# Reading substitutions in a minibinder for a Tsukamurella YbaB/EbfC family protein

The target, a YbaB/EbfC DNA-binding family protein from Tsukamurella: MGNPDADKIRQEAEQRIADRPNMVLEGDPIEELAKSHDRHAARLKVIVRSLSEVGRTNYLGDTVEGRAATFNIGVAVHDHEQSVVQNFNREIAEAEMIAAALRQIAKDLGDTELENAEGIGLVRW

The starting binder, 71 residues in three helices: QSLLEVFESALATIPLTKKGIKRIFEFMLSQLKRMVEEEKASDDPSKDRKYFFILNTKQLISVYEIIIAKM

The site is mostly helical. Binder helices 1 and 2 cover a hydrophobic patch that includes target Ile30, Ile98, Leu102 and Ile105. Helix 3 follows a more mixed surface, including target Leu33, Ser36, His37 and Arg43. All structures and outcomes here are computed predictions, not laboratory measurements.

Each step makes substitutions in the working design, the best binder so far.

## Step 1: histidine in place of Leu3, phenylalanine in place of Leu11 and Ser46

In helix 1, Leu3 rests on target Ile98 and Leu11 on target Ile105. The binder's loop residue Ser46 has no lasting contact. Is this variant predicted to bind better, worse or the same?

Prediction: Much worse. The binder cannot be placed reliably on the target. Disturbing the leucines' hydrophobic fit is a plausible cause, though the substitutions cannot be judged separately.

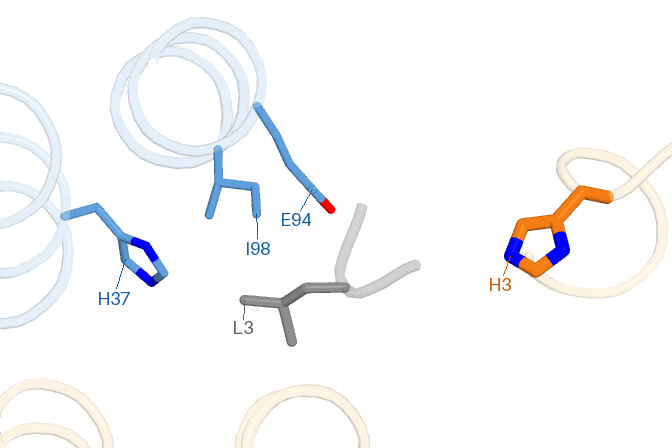
Histidine (orange) in place of Leu3 (gray), overlaid on the earlier pose, with target His37, Glu94 and Ile98 in blue. Dashes in these pictures mark polar contacts in a single prediction; the text goes by what most predictions agree on, which may be fewer bonds.

## Step 2: phenylalanine in place of Leu11 and Asn56, alanine in place of Phe53

Leu11 touches target Ile105. In helix 3, Asn56 hydrogen-bonds to target Arg43, while binder Phe53 has no consistent partner. Is this set an upgrade?

Prediction: No, a large downgrade. No dependable pose emerges. The lost hydrogen bond or the bulk of the new rings could be responsible.

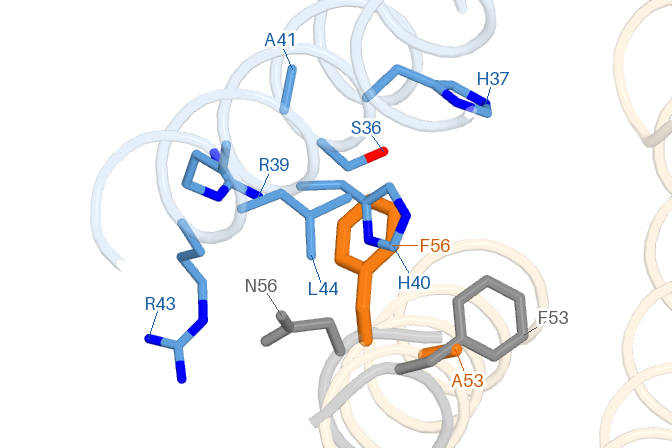
Phenylalanine in place of Asn56 and alanine in place of Phe53, overlaid near target His40, Arg43 and Leu44.

## Step 3: valine in place of Phe7, lysine in place of Leu60 and Val63

Phe7, in helix 1, spans target Ile98, Ala101, Leu102 and Ile105. In helix 3, Leu60 meets target Ser36 and His37, and Val63 meets that same serine. Tighter or looser predicted binding?

Prediction: Far looser. The binding position is uncertain. Valine probably covers too little of the hydrophobic patch, and the lysines may put charge where it is hard to solvate.

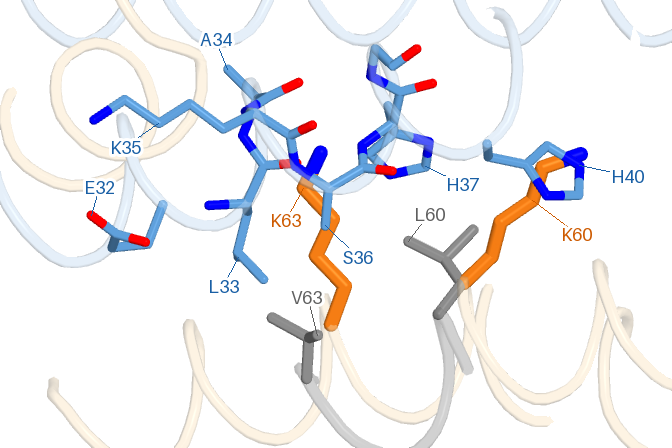
Lysine in place of Leu60 and Val63, overlaid near target Leu33, Ser36 and His37.

## Step 4: tryptophan in place of Phe25, serine in place of Asp44, leucine in place of Asn56

Phe25, in helix 2, nestles among target Ile30, Leu33 and Leu102. The binder's Asp44 lies in a loop without steady contact, and Asn56 hydrogen-bonds to target Arg43. Do these substitutions push expected affinity up or down?

Prediction: Down, sharply. No trustworthy pose results. Tryptophan may be too large for its pocket, but the other changes could also matter.

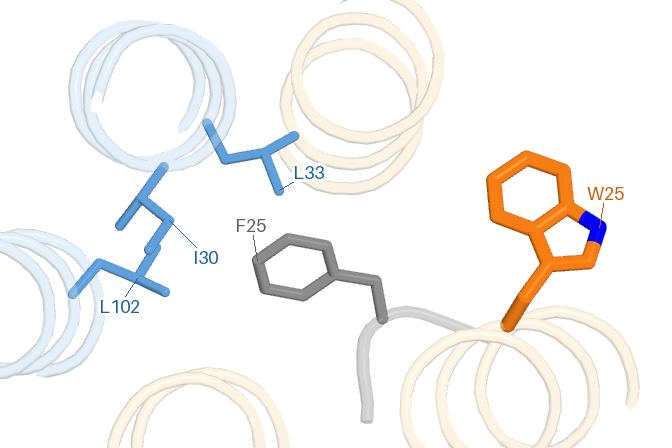
Tryptophan in place of Phe25, overlaid near target Ile30, Leu33 and Leu102.

## Step 5: tyrosine in place of Leu3, arginine in place of Leu4, phenylalanine in place of Ile67

Both leucines touch target Ile98, and Leu4 also reaches target Glu94 and Met97. Ile67, late in helix 3, lies against target Pro29 and Leu33. Does this set raise modelled binding?

Prediction: It doesn't; it lowers it greatly. The interface is unresolved. Larger side chains may fit poorly where aliphatic ones sat.

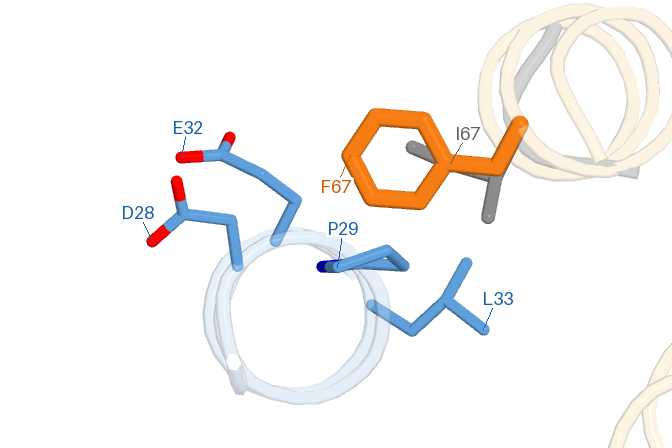
Phenylalanine in place of Ile67, overlaid near target Pro29, Glu32 and Leu33.

## Step 6: tyrosine in place of Thr17

Thr17 sits in the loop before helix 2, with no regular target contact. Is this bad news for predicted binding?

Prediction: Yes, binding suffers badly. The pose becomes unreliable, and contacts do not explain why. Threonine may help shape the loop or start the helix.

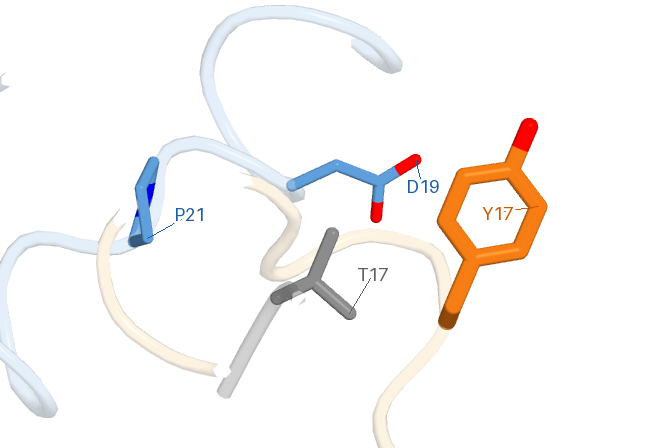
Tyrosine in place of Thr17, overlaid near target Asp19 and Pro21.

## Step 7: phenylalanine in place of Leu16

Leu16, in the same loop, grazes target Leu109. Is the variant expected to bind better than the working design, worse or the same?

Prediction: Worse. No clear placement is found. The rigid ring may suit this loop less well than leucine does.

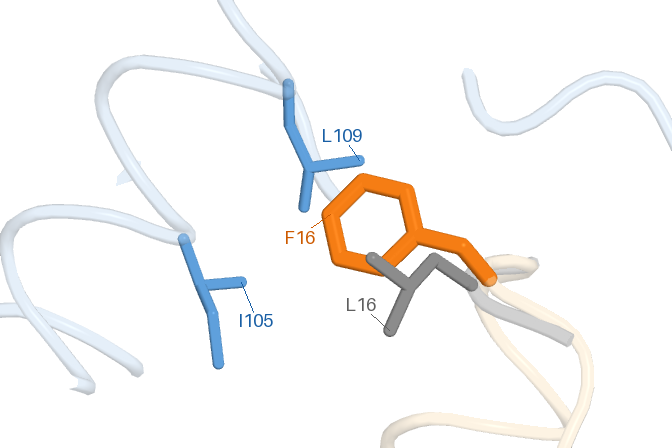
Phenylalanine in place of Leu16, overlaid near target Ile105 and Leu109.

## Step 8: tyrosine in place of Ser2, proline in place of Leu3, serine in place of Phe25

Ser2, just before helix 1, hydrogen-bonds to target Glu94. Leu3 touches target Ile98, and binder Phe25 occupies its hydrophobic pocket. Is this an upgrade?

Prediction: No, a steep downgrade. The complex is poorly defined. Likely costs include an underfilled pocket, a lost hydrogen bond and proline's constraint on the backbone.

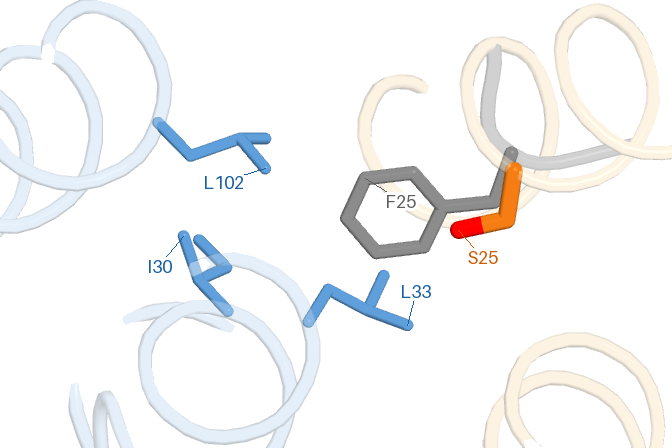
Serine in place of Phe25, overlaid near target Ile30, Leu33 and Leu102.

## Step 9: alanine in place of Leu4, isoleucine in place of Leu11, valine in place of Ile21

Leu4 contacts target Glu94, Met97 and Ile98. Leu11 meets target Ile105, and Ile21, in binder helix 2, meets target Leu109. Tighter or looser computed binding?

Prediction: Looser. The pose is in doubt. All the replacements are hydrophobic, which suggests that size and shape matter too.

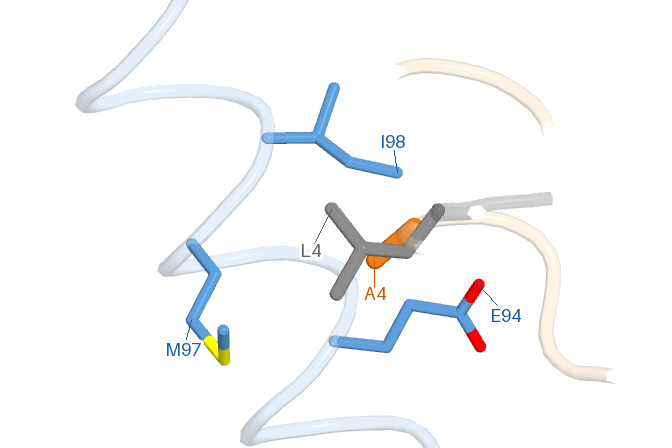
Alanine in place of Leu4, overlaid near target Glu94, Met97 and Ile98.

## Step 10: aspartate in place of Leu3

Leu3 leans on target Ile98. Does this lone substitution move predicted affinity up or down?

Prediction: Far down. The binder has no convincing placement. Aspartate probably sacrifices hydrophobic contact and may be repelled by nearby target Glu94.

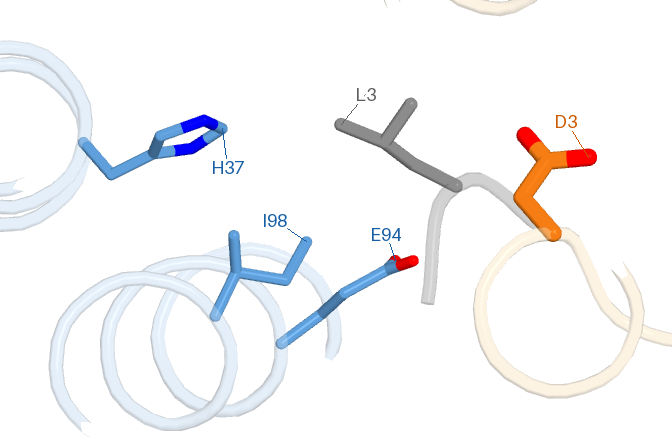
Aspartate in place of Leu3, overlaid near target His37, Glu94 and Ile98.

## Step 11: glycine in place of Arg49

Arg49, early in helix 3, lies against target Phe88. Does removing its side chain raise expected binding?

Prediction: It does. Gly49 only brushes target Val84 and Phe88, so added contact does not explain the gain. Arginine's bulk or charge may have hindered the helix's approach. This variant replaces the starting binder as the working design.

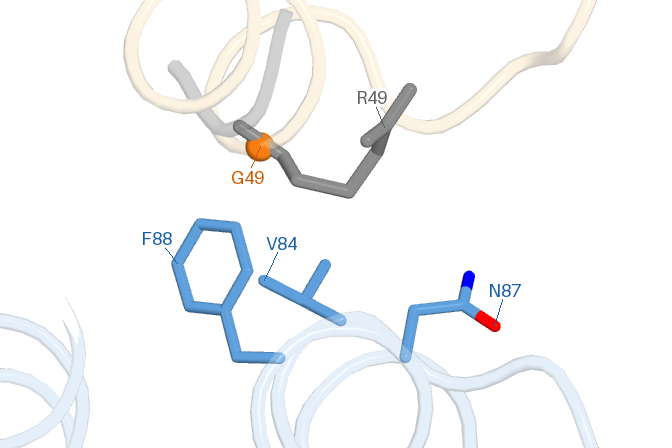
Glycine in place of Arg49, with target Val84, Asn87 and Phe88.

## Step 12: alanine in place of Ser2 and Phe25, isoleucine in place of Leu3

Ser2 now only skims target Glu94. Leu3 still meets target Ile98, and binder Phe25 remains in its pocket. Is this set bad news for modelled binding?

Prediction: Yes, binding suffers greatly. No reliable pose appears. Losing the phenylalanine ring seems the likeliest cause, although it is not tested alone.

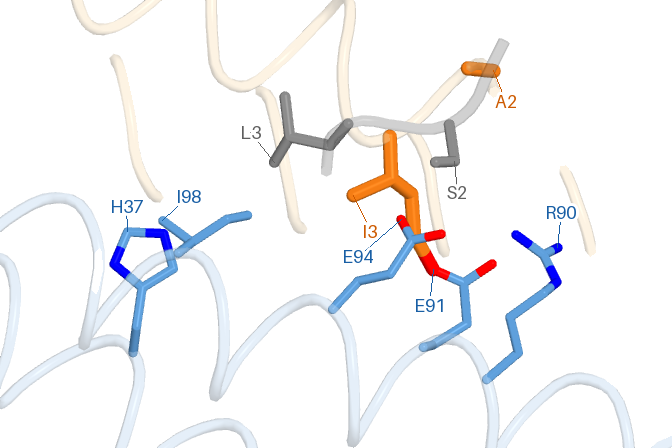
Isoleucine in place of Leu3 and alanine in place of Ser2, with target Glu94 and Ile98.

## Step 13: tyrosine in place of Phe25 and Met71, valine in place of Lys70

Phe25 touches target Ile30, Leu33 and Leu102. At the binder's C-terminal end, Lys70 and Met71 currently hold no steady contact. Is predicted binding better, worse or the same?

Prediction: Much worse. The new contacts cannot be read with confidence. A hydroxyl may be costly to bury in the nonpolar pocket, though the terminal changes could contribute.

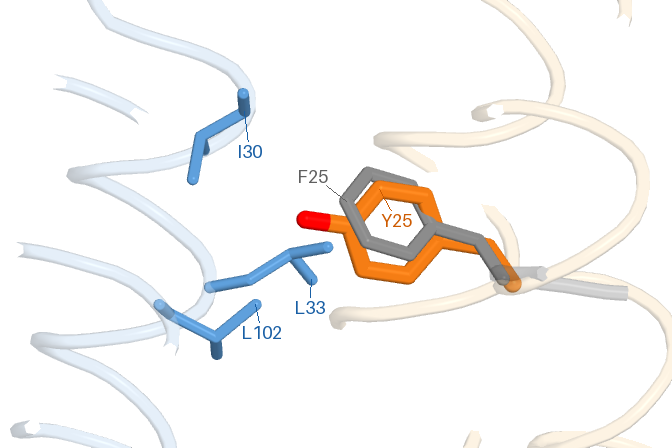
Tyrosine in place of Phe25, overlaid near target Ile30, Leu33 and Leu102.

## Step 14: methionine in place of Lys18 and Phe25, tryptophan in place of Gly49

Lys18, in helix 2, lightly touches target Asp19, Arg124 and Trp125. Phe25 fills its pocket, and Gly49 grazes target Val84 and Phe88. Is this an upgrade?

Prediction: No, a major downgrade. The placement is uncertain. Methionine may not reproduce the ring's fit, and tryptophan returns bulk to a position where removing it helped.

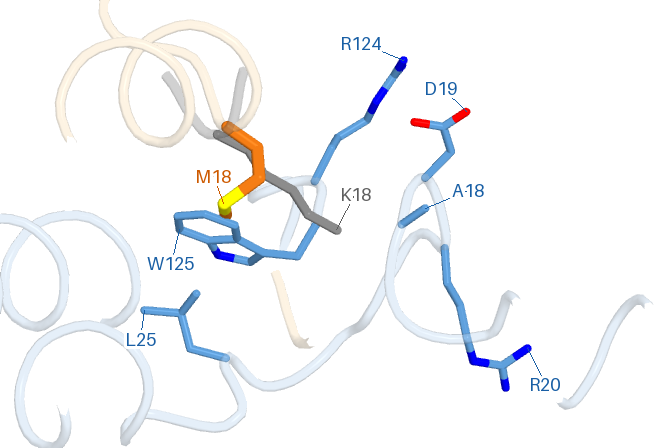
Methionine in place of Lys18, overlaid near target Asp19, Arg124 and Trp125.

## Step 15: arginine in place of Tyr64

Tyr64, in helix 3, presses against target Leu33 and His37 and hydrogen-bonds to that histidine. Tighter or looser expected binding?

Prediction: Far looser. No credible pose remains. Arginine can donate hydrogen bonds, but probably cannot match tyrosine's combination of a nonpolar ring and a well-placed hydroxyl.

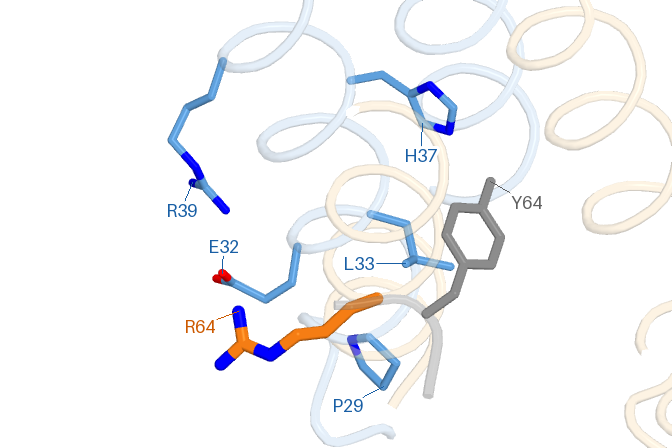
Arginine in place of Tyr64, overlaid near target Leu33, His37 and Arg39.

## Step 16: asparagine in place of Lys70

Lys70 ends helix 3 without a lasting target partner. Does this substitution push computed affinity up or down?

Prediction: Neither direction, it seems. The pose shifts and Asn70 just reaches target Leu25, probably too lightly to matter. The working design keeps lysine.

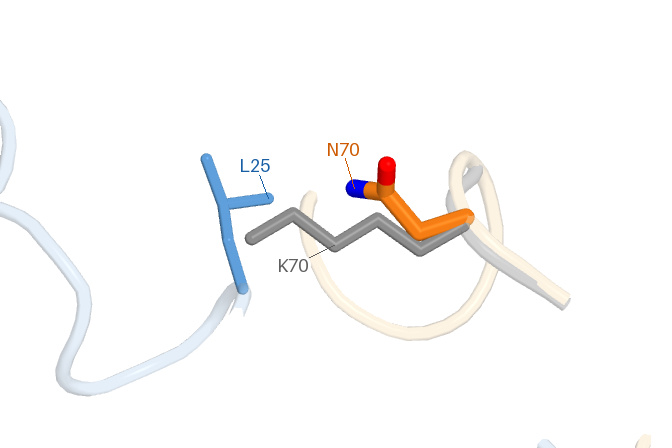
Asparagine in place of Lys70 near target Leu25, with the old binder laid onto the new pose.

## Step 17: serine in place of Asp44, leucine in place of Asn56, glutamate in place of Val63

Asp44 has no regular contact. Asn56 lies against target Arg43 and hydrogen-bonds to it, while Val63 touches target Ser36. Does this set raise predicted binding?

Prediction: It does, by a wide margin. Binder Glu63 forms salt bridges with target Arg39 and Arg43, hydrogen-bonds to target Ser36 and touches target Met23. Leu56 gives up the hydrogen bond but rests on target Arg43 and Leu44. Ser44 still has no steady partner. Elsewhere, binder Tyr51 gains a hydrogen bond to target Glu14, and binder Phe52 reaches target Arg10.

Charge pairing and broader nonpolar contact plausibly explain the gain, but no substitution is isolated. Ser44 and Leu56 also appear in step 4, so the opposite outcome there may reflect Trp25, the absence of Glu63 or the presence of Arg49 in that binder. All three substitutions enter the working design.

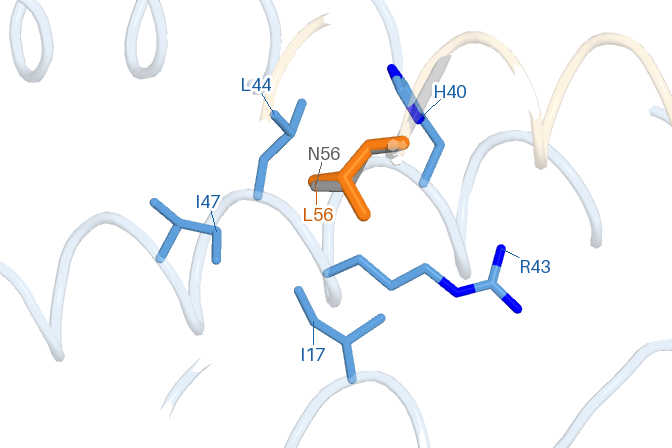
Leucine in place of Asn56 near target His40, Arg43 and Leu44, with the old binder laid onto the new pose.

## Step 18: arginine in place of Phe53

Phe53, in helix 3, now sits against target Phe88 and Glu91. Is this bad news for expected binding?

Prediction: No, it's neutral news. Arg53 keeps those partners and adds a salt bridge to target Glu91. However, binder Phe7 loses target Ile105, binder Phe52 loses target Phe88, and binder Lys70 loses target Leu25. Gains and losses may cancel, and phenylalanine stays.

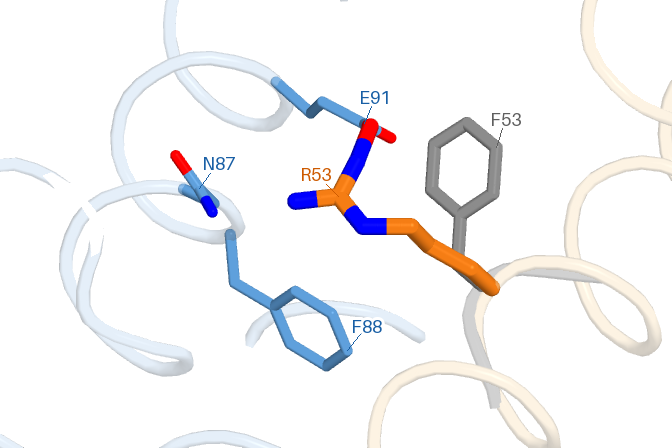
Arginine in place of Phe53, with target Asn87, Phe88 and Glu91.

## Step 19: asparagine in place of Gln31 and Lys70, lysine in place of Ile66

Gln31, in helix 2, has no consistent contact. In helix 3, Ile66 covers target Met23 and Leu25, and Lys70 shares that leucine. Is modelled binding better, worse or the same?

Prediction: About the same. Lys66 retains only target Met23, Asn70 grazes target Leu25, and binder Phe7 loses target Ile105. This edge seems tolerant, perhaps because lysine's carbon chain partly replaces isoleucine. None of these substitutions is kept.

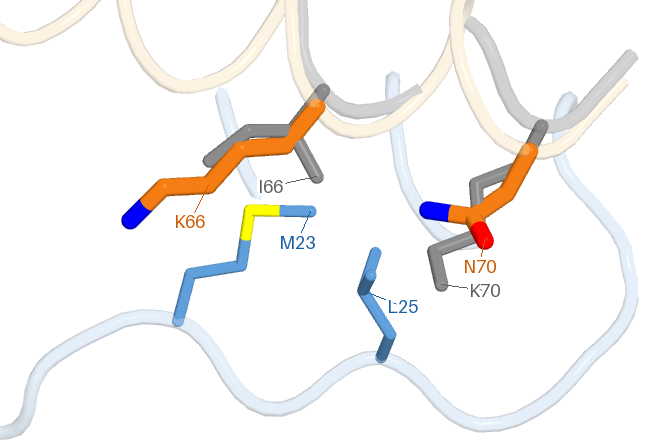
Lysine in place of Ile66 and asparagine in place of Lys70, with target Met23 and Leu25.

## The resulting design

The best design overall comes from step 17: QSLLEVFESALATIPLTKKGIKRIFEFMLSQLKRMVEEEKASDSPSKDGKYFFILLTKQLISEYEIIIAKM

It carries glycine in place of Arg49, serine in place of Asp44, leucine in place of Asn56 and glutamate in place of Val63. It is predicted to bind far better than the start, with a confidently modelled interface.

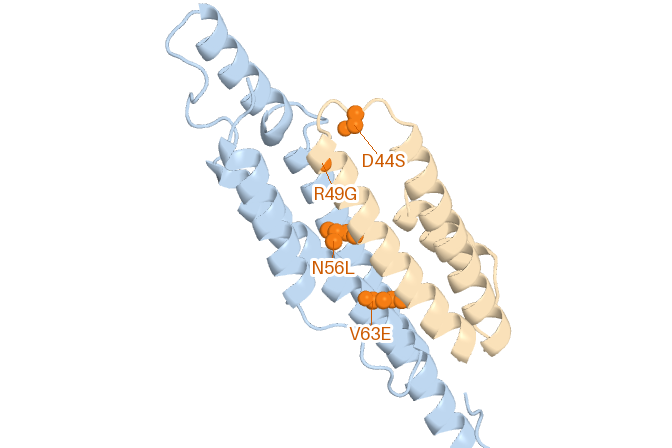
The final complex, with the target pale blue, the binder pale orange and side chains that differ from the start as orange spheres.

## What this target wants

The predictions favor closely fitted hydrophobic side chains over the target patch around Ile98 and Leu102: binder Leu3, Leu4, Phe7, Leu11 and Phe25. Every replacement of Phe25 fares poorly, though always alongside other changes.

On binder helix 3, they favor Tyr64 against target Leu33 and His37, and glycine over arginine at position 49. They also favor nonpolar Leu56 beside target Leu44 and acidic Glu63 facing target Arg39 and Arg43, in combination with binder Ser44. Binder positions 53, 66 and 70 tolerate the polar replacements tried, and an extra salt bridge does not guarantee improvement.

The predictions argue against aspartate at binder position 3, arginine at 64, and the aromatic rings tried at loop positions 16 and 17, even though that loop makes little direct contact with the target.